# Design review: a minibinder for a Massilia plasmid fertility inhibition factor

The starting design was an 82-residue helical minibinder against a plasmid fertility inhibition factor family protein from unclassified Massilia, possibly a single domain of it.

Target sequence: MQEIVAPEGAAYTGVRKLFGWLEAATFKVALDGGRTVHMQAQLPQEGDYYVVVMVDAARFVELWRQPLSSHREVALNTPETWPGDYKYSYAVDGFSHGAENPVPLAQVSCRRSSSDIVEYESRFHFFKREVIVVRAGDPCLSFVNGVTRTIYLLSNGAKSFPVLCERRAADLLVEFAGCENSQPIVLSTLKAA

Starting binder: MKKEEIIEKMRELAEEAAESPDDDINSPELKKYKKEFTDLLEEVVDDEELLKQLKNATKKVQTIKELAILIVSVIKLLIAMD

In silico complex, binder last:
Amino acid sequence: MQEIVAPEGAAYTGVRKLFGWLEAATFKVALDGGRTVHMQAQLPQEGDYYVVVMVDAARFVELWRQPLSSHREVALNTPETWPGDYKYSYAVDGFSHGAENPVPLAQVSCRRSSSDIVEYESRFHFFKREVIVVRAGDPCLSFVNGVTRTIYLLSNGAKSFPVLCERRAADLLVEFAGCENSQPIVLSTLKAA
Amino acid sequence: MKKEEIIEKMRELAEEAAESPDDDINSPELKKYKKEFTDLLEEVVDDEELLKQLKNATKKVQTIKELAILIVSVIKLLIAMD
């Protein structure tokens, strides 16, 4: 008997027409319990400013927890507490529709801090201490959108997942959060068969 | 209301949707935009099968950004049908 090893992470599954005419790159994402969910990025009609990066979930969370990252307070939660977010049920609904209505990718960016940042915190009127130090060149993550989709994936055990990113930020995102040996998928180079 | 006036309202709706700060999946704001677009579709689309297809596509949209893109695509379709 030949052992069949299911993919552990996310996979690009080709281009298809959504809703009868909107071409999109489609993906599947493996979750805990043998579940698979489906996601998509609509293909651009002109210009090529967007790519898809397959991120490693653990590395993504480490990047997201950097001091300057957007929505950092959400990243400091855990898989056990993320479902308590009041918007979480919207993602549960969105991911319930299978391959016929795949969920749009979250859109993120990644940048390096331009300067050192030192913060001082006063406590009890007569103590000061440094709380946060950010060094020039330290990375951070920004969400354009998709925080709720992301915590759904993380709460349900995704080991990797696709995100949408502007081309100029892609190399940096791959460096800090990309799956090993992954390369950005340039949306404008994809066509329906 | 004239077809051209309805199409112009669709352009305004698409622009408003595209500029919306809310792009959460299946948000309450998305539901509002879907109703507004569906109402405009019912006013301008005479072909019952096409109307059904466009309403089904609208129902499946999951973000306001997706909706803005769909509205623009529908405007182009409606203009090409003339």
């Amino acid at each position: 008997m030949q052992e069949i090893v299911a993919p552990e992470g996310a996979a690009y599954t080709g281009v298809r027409k959504l809703f009868g005419w909107l071409e999109a790159a489609t993906f599947k994402v493996a979750l805990d319990g043998g579940r698979t969910v489906h996601m998509q990025a609509q293909l651009p009609q002109e210009g090529d400013y967007y790519v898809v990066v397959m991120v490693d979930a653990a590395r993504f969370v480490e990047l997201w927890r950097q001091p300057l990252s957007s929505h950092r307070e959400v990243a400091l939660n855990t898989p056990e507490t993320w479902p308590g977010d009041y918007k979480y049920s919207y993602a549960v609904d969105g991911f319930s529709h299978g391959a016929e209505n795949p969920v749009p990718l979250a859109q993120v960016s990644c940048r390096r801090s331009s300067s050192d940042i030192v913060e001082y915190e006063s406590r009890f009127h007569f103590f000061k201490r440094e709380v946060i130090v950010v060094r020039a060149g330290d990375p951070c993550l920004s969400f354009v959108n998709g925080v709720t989709r992301t915590i759904y994936l993380l709460s349900n055990g995704a080991k990797s997942f696709p995100v949408l990113c502007e081309r100029r930020a892609a190399d940096l995102l791959v460096e800090f959060a990309g799956c090993e040996n992954s390369q950005p998928i340039v949306l404008s180079t994809l066509k329906a068969a | 209301m004239k077809k051209e006036e309805i199409i112009e309202k669709m352009r305004e709706l698409a622009e408003e949707a595209a500029e919306s700060p809310d792009d959460d999946i299946n948000s309450p704001e998305l539901k509002k935009y879907k109703k507004e677009f569906t109402d405009l579709l019912e006013e301008v689309v005479d072909d019952e099968e096409l109307l059904k297809q466009l309403k089904n596509a609208t129902k499946k949209v999951q973000t306001i950004k997706e909706l803005a893109i769909l509205i623009v695509s529908v405007i182009k379709l409606l203009i090409a049908m003339d």

The binder sat on the target in three places. Its loop around I25 lay against the target's Y90, A91, V103 and R149. A second loop, carrying Q62 and T63, met the target's G94, N101 and P104. Its third and fourth helices faced the target's F19, W21, Q40 and Q42.

All structures and binding effects here are model predictions, and experiments might show otherwise. Substitutions always refer to the binder, and each candidate was compared with its parent sequence, the best design up to that point.

## I25L

Loop residue I25 rested against the target's Y90, A91, V103 and R149. Binding-wise, the I25L variant was predicted to be essentially unchanged, and it was not kept. Leucine retained those partners and reached P104, though the binder's D23 and N26 lost hydrogen bonds. An aliphatic side chain of the same size apparently served equally well.

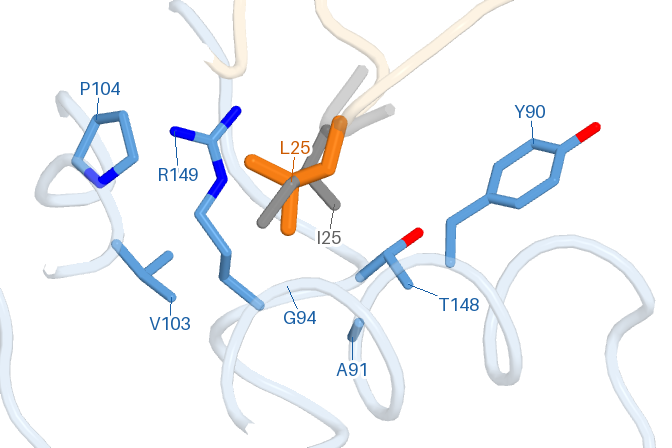
I25L near the target's Y90, A91, V103 and R149, with the old side chain gray, the new one orange and target residues blue. The close-ups each come from a single predicted structure, whose polar contacts are dashed; the discussion ignores those that don't recur across predictions.

## P28R

P28, in the second helix, leaned on the target's Y90. The predicted outcome of P28R for engagement of the target was no real change, so proline stayed. Arginine found no lasting partner, suggesting that the contact with Y90 contributed little.

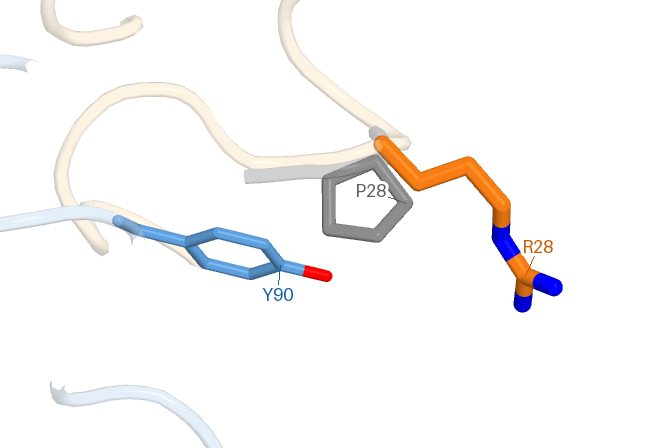
P28R beside the target's Y90.

## S73A

S73, in the fourth helix, only grazed the target's W21. According to the prediction, S73A made the binder far worse at holding the target. The variant could not be placed reliably, and serine's faint contact did not explain so large a loss.

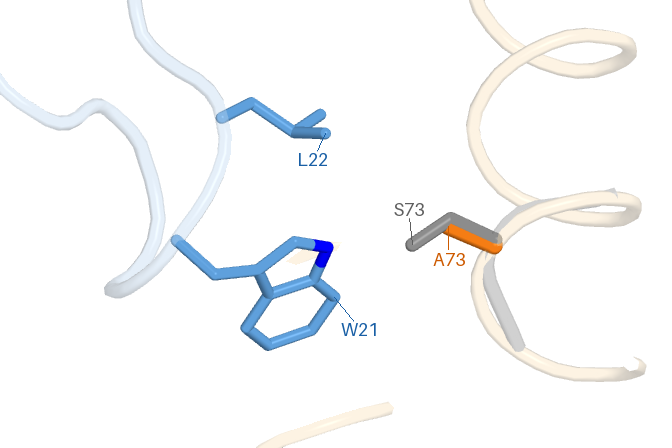
S73A, laid onto the parent's pose, near the target's W21 and L22.

## D24P, L54M and I69H

Loop residue D24 formed a salt bridge with the target's K87, L54 in the third helix touched its W21, and I69 in the fourth brushed its Q42. For this triple variant, binding was expected to be stronger than the parent's, and it became the parent sequence.

P24 stayed against K87 without the salt bridge, M54 shifted to F19, and H69 met L22 and hydrogen-bonded to Q42. The new polar contact or a stiffer loop may have helped, but no substitution was tested alone.

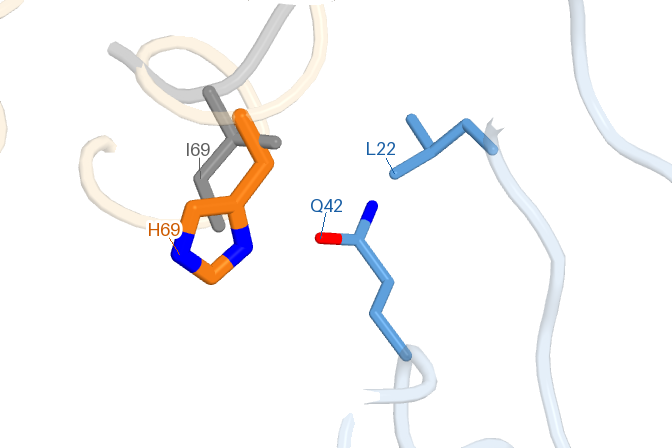
I69H with the target's L22 and Q42.

## I25F, Q53E and M54L

I25 occupied its site by the target's Y90 and V103, while in the third helix Q53 skimmed the target's F19 and M54 lay against it. Binding-wise, this variant was predicted to be severely impaired. F25 added contacts with G94, F95 and P104, and both E53 and L54 touched F19. The ring may have been too bulky, or the new charge unwelcome beside an aromatic residue, but the effects could not be separated.

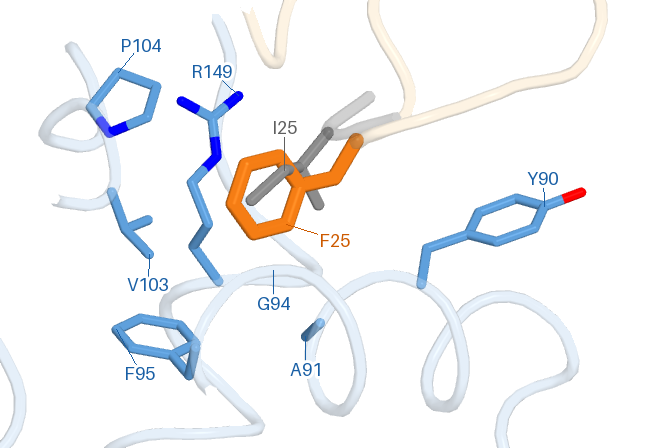
I25F among the target's Y90, A91, G94, F95, V103, P104 and R149.

## E66A

E66, in the fourth helix, hydrogen-bonded to the target's Q40 and touched its Q42 and P104. The computed outcome of E66A for engagement was about the same as the parent's, and it was not adopted. Alanine made only glancing contact with L22 and Q42. Glutamate's hydrogen bond thus seemed dispensable, perhaps because it hardly repaid the cost of taking a charge out of water.

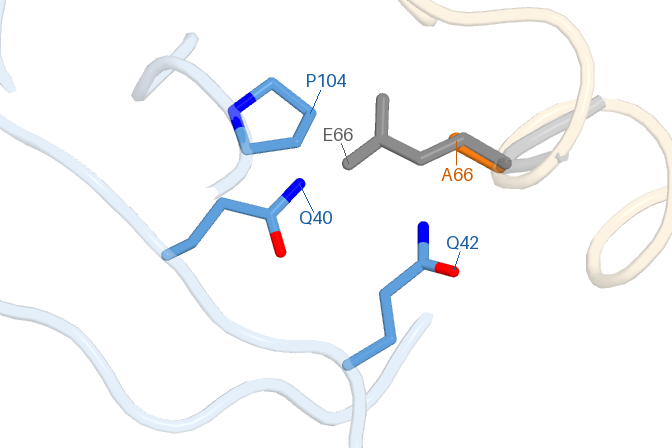
E66A facing the target's Q40, Q42 and P104.

## I25A

The parent's I25 spanned the target's Y90, A91, V103 and R149. According to the prediction, I25A left the binder much less able to hold the target. Alanine merely brushed Y90 and G94, probably leaving unfilled a hydrophobic space that isoleucine or leucine could occupy.

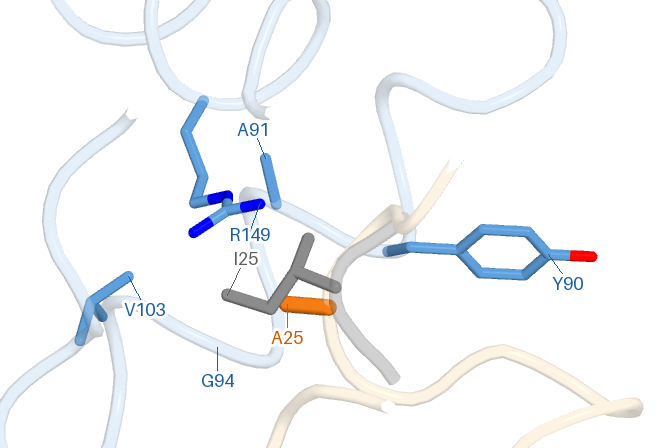
I25A near the target's Y90, A91, G94, V103 and R149.

## I25E

This candidate put an acid in place of the same isoleucine, next to the target's Y90, A91, V103 and R149. For I25E, binding was expected to be far weaker than the parent's. No dependable binding arrangement emerged. Even with R149 nearby, the largely nonpolar site was probably a poor place to bury a carboxylate.

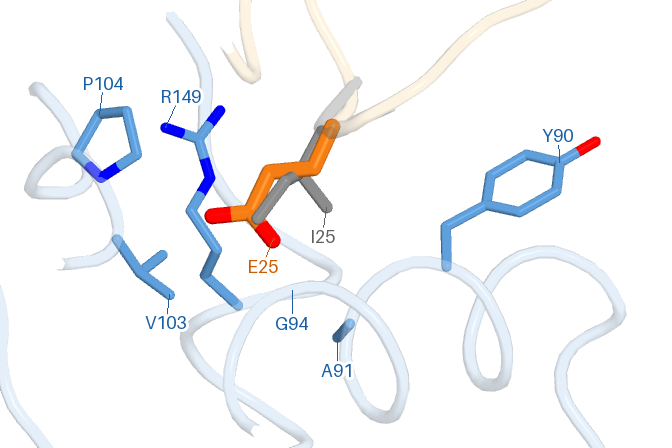
I25E, laid onto the parent's pose, near the target's Y90, A91, V103 and R149.

## Q62W

Loop residue Q62 hydrogen-bonded to the backbone of the target's N101 and P102 and lay against N101 and P104. Binding-wise, the Q62W variant was modelled as greatly impaired. Tryptophan reached G94 and H97 and hydrogen-bonded to N101, but lost the bond to P102. Its extra surface apparently could not replace the fit of a slender, flexible amide.

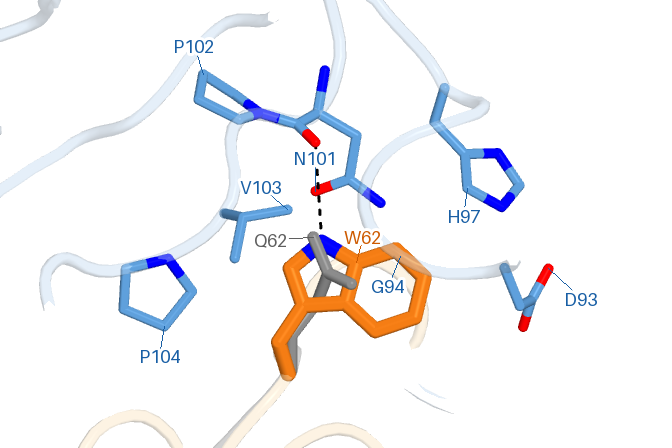
Q62W by the target's G94, H97, N101, P102 and P104.

## L70K

L70, in the fourth helix, sat against the target's F19 and L22. The predicted outcome of L70K for engagement was a large loss. Lysine touched W21 instead, and the binder's M54 and A57 came away from F19. A charge in this hydrophobic patch likely disturbed the packing of both helices.

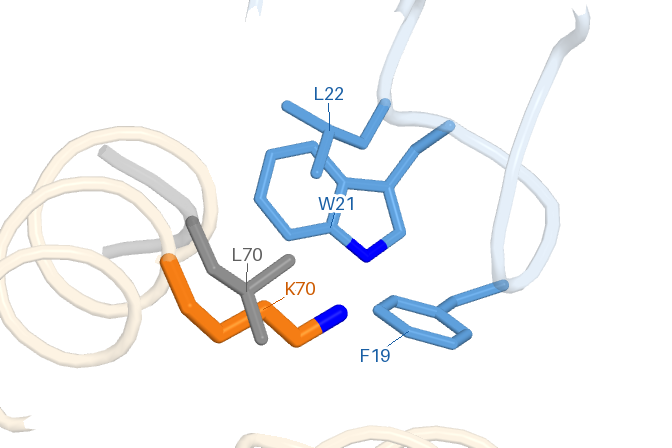
L70K with the target's F19, W21 and L22.

## P28I, A57S and Q62N

P28 touched the target's Y90, A57 in the third helix touched its F19, and Q62 bonded to its backbone at N101 and P102. According to the prediction, these substitutions together made the binder far worse at holding the target. The model gave no trustworthy placement. Asparagine may have been too short to reach the backbone, though either of the other changes could have been responsible.

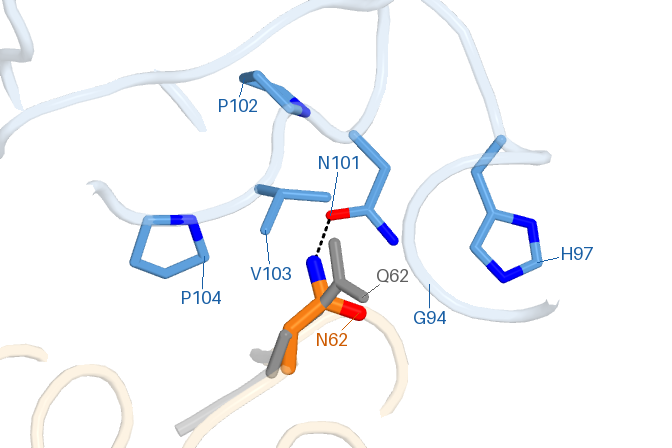
Q62N near the target's G94, H97 and N101 to P104.

## Q62H

Histidine replaced the glutamine that bonded to the target's N101 and P102. For Q62H, binding was expected to fall well below the parent's. H62 hydrogen-bonded to the backbone of G94 instead and touched N101, V103 and P104. Polarity alone seemed insufficient, with glutamine's reach and geometry probably mattering too.

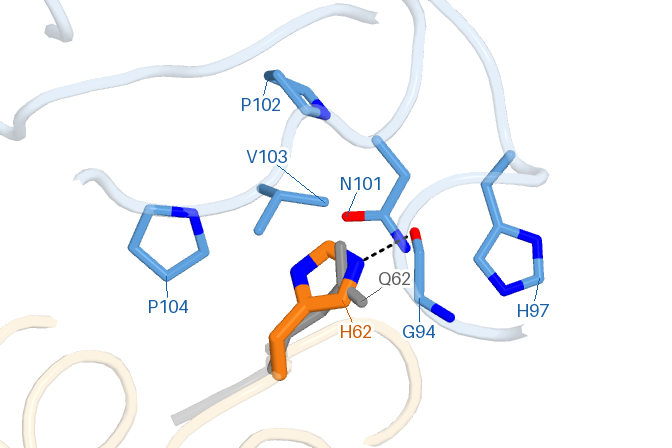
Q62H beside the target's G94, N101, V103 and P104.

## Q62F

Here phenylalanine took the place of Q62, against the target's N101, P102 and P104. Binding-wise, the variant was predicted to be heavily impaired. The ring touched G94, H97 and the whole stretch from N101 to P104, but formed no hydrogen bonds. As with tryptophan, broader contact apparently did not make up for losing glutamine's pairing with the backbone.

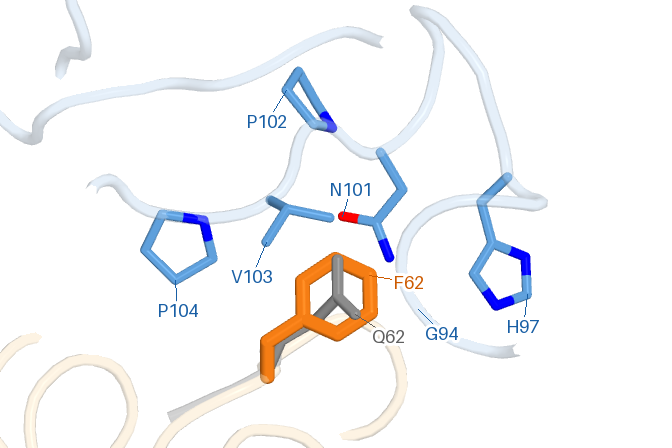
Q62F against the target's G94, H97 and N101 to P104.

## E66I

The parent still carried E66, bonded to the target's Q40 and touching its Q42 and P104. The predicted outcome of E66I for engagement was an improvement, and this candidate became the parent sequence. Isoleucine gave up the hydrogen bond but kept Q42 and P104, while the binder's M54 and A57 settled against W21. Since alanine had been neutral, the gain plausibly came from removing the charge while keeping enough bulk to pack.

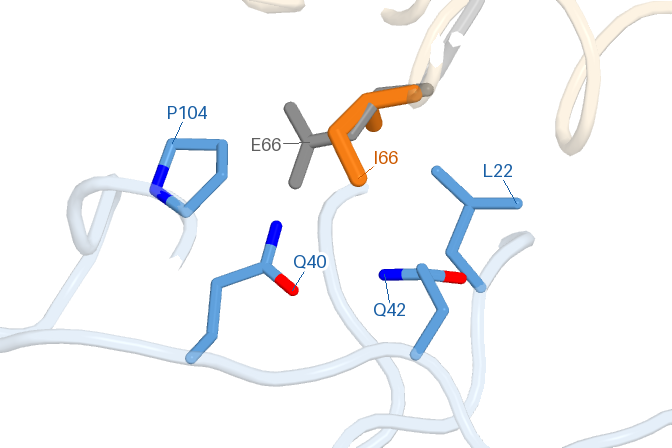
E66I with the target's L22, Q40, Q42 and P104.

## A57F

A57 now rested on the target's W21. According to the prediction, A57F made the binder worse at holding the target. Phenylalanine touched both F19 and W21, but the binder's M54 lost W21, I66 lost Q42 and L70 lost L22. The larger side chain may have pushed its neighbors out of position.

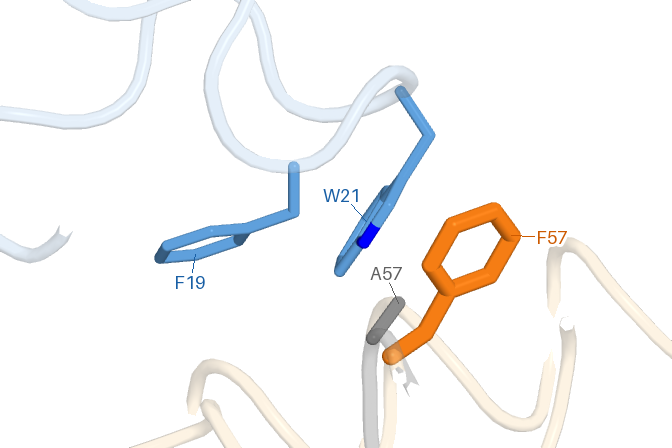
A57F between the target's F19 and W21.

## I64P

I64, at the start of the fourth helix, had no persistent contact with the target. For I64P, binding was expected to be stronger than the parent's, and the substitution was kept. Proline made no lasting contact either. Elsewhere, the binder's D23 gained a salt bridge with R149, N26 bonded to the Y90 backbone, and I25 regained Y90 while losing R149. Proline suits the first turn of a helix and may have steadied the adjoining Q62 loop, an indirect effect that the contacts could not confirm.

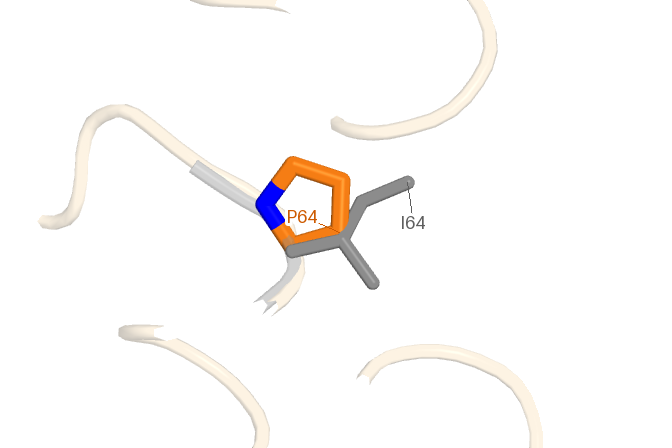
I64P, with no target residue close enough to be drawn.

## The resulting design

The best design carried D24P, L54M, I64P, E66I and I69H. It was predicted to bind far better than the starting design, with a confidently modelled interface.

Final binder: MKKEEIIEKMRELAEEAAESPDDPINSPELKKYKKEFTDLLEEVVDDEELLKQMKNATKKVQTPKILAHLIVSVIKLLIAMD

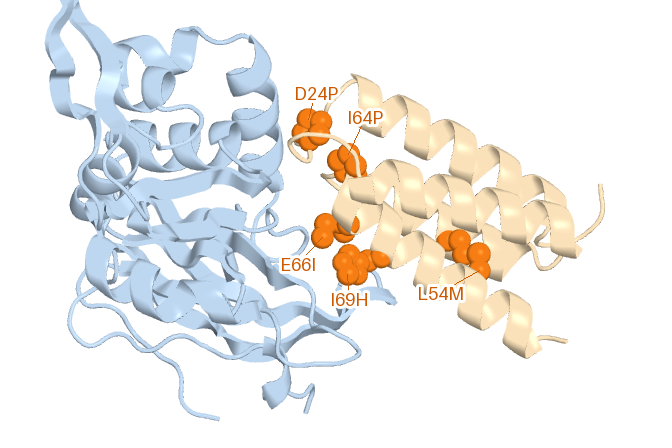
The final complex, with the target pale blue, the binder pale orange and side chains that differ from the start as orange spheres.

## What this target wants from a binder

The predictions favored a medium aliphatic side chain, isoleucine or leucine, at binder position 25, against the target's Y90, A91 and V103. At 62 they favored glutamine, hydrogen-bonded to the target's backbone around N101. At 66, isoleucine against the target's Q42 and P104 did better than glutamate or alanine.

The target's F19, W21 and L22 were best served by nonpolar partners, including leucine at binder position 70 and a small alanine at 57. Proline was favored at 64, and serine at 73 was worth keeping, although the reason was unclear. P24, M54 and H69 were supported only as a group.

The predictions argued against alanine or glutamate at 25, lysine at 70, alanine at 73, and aromatic rings at 57 or 62. Substitutions that simply touched more of the target repeatedly fared worse than side chains that fitted their site.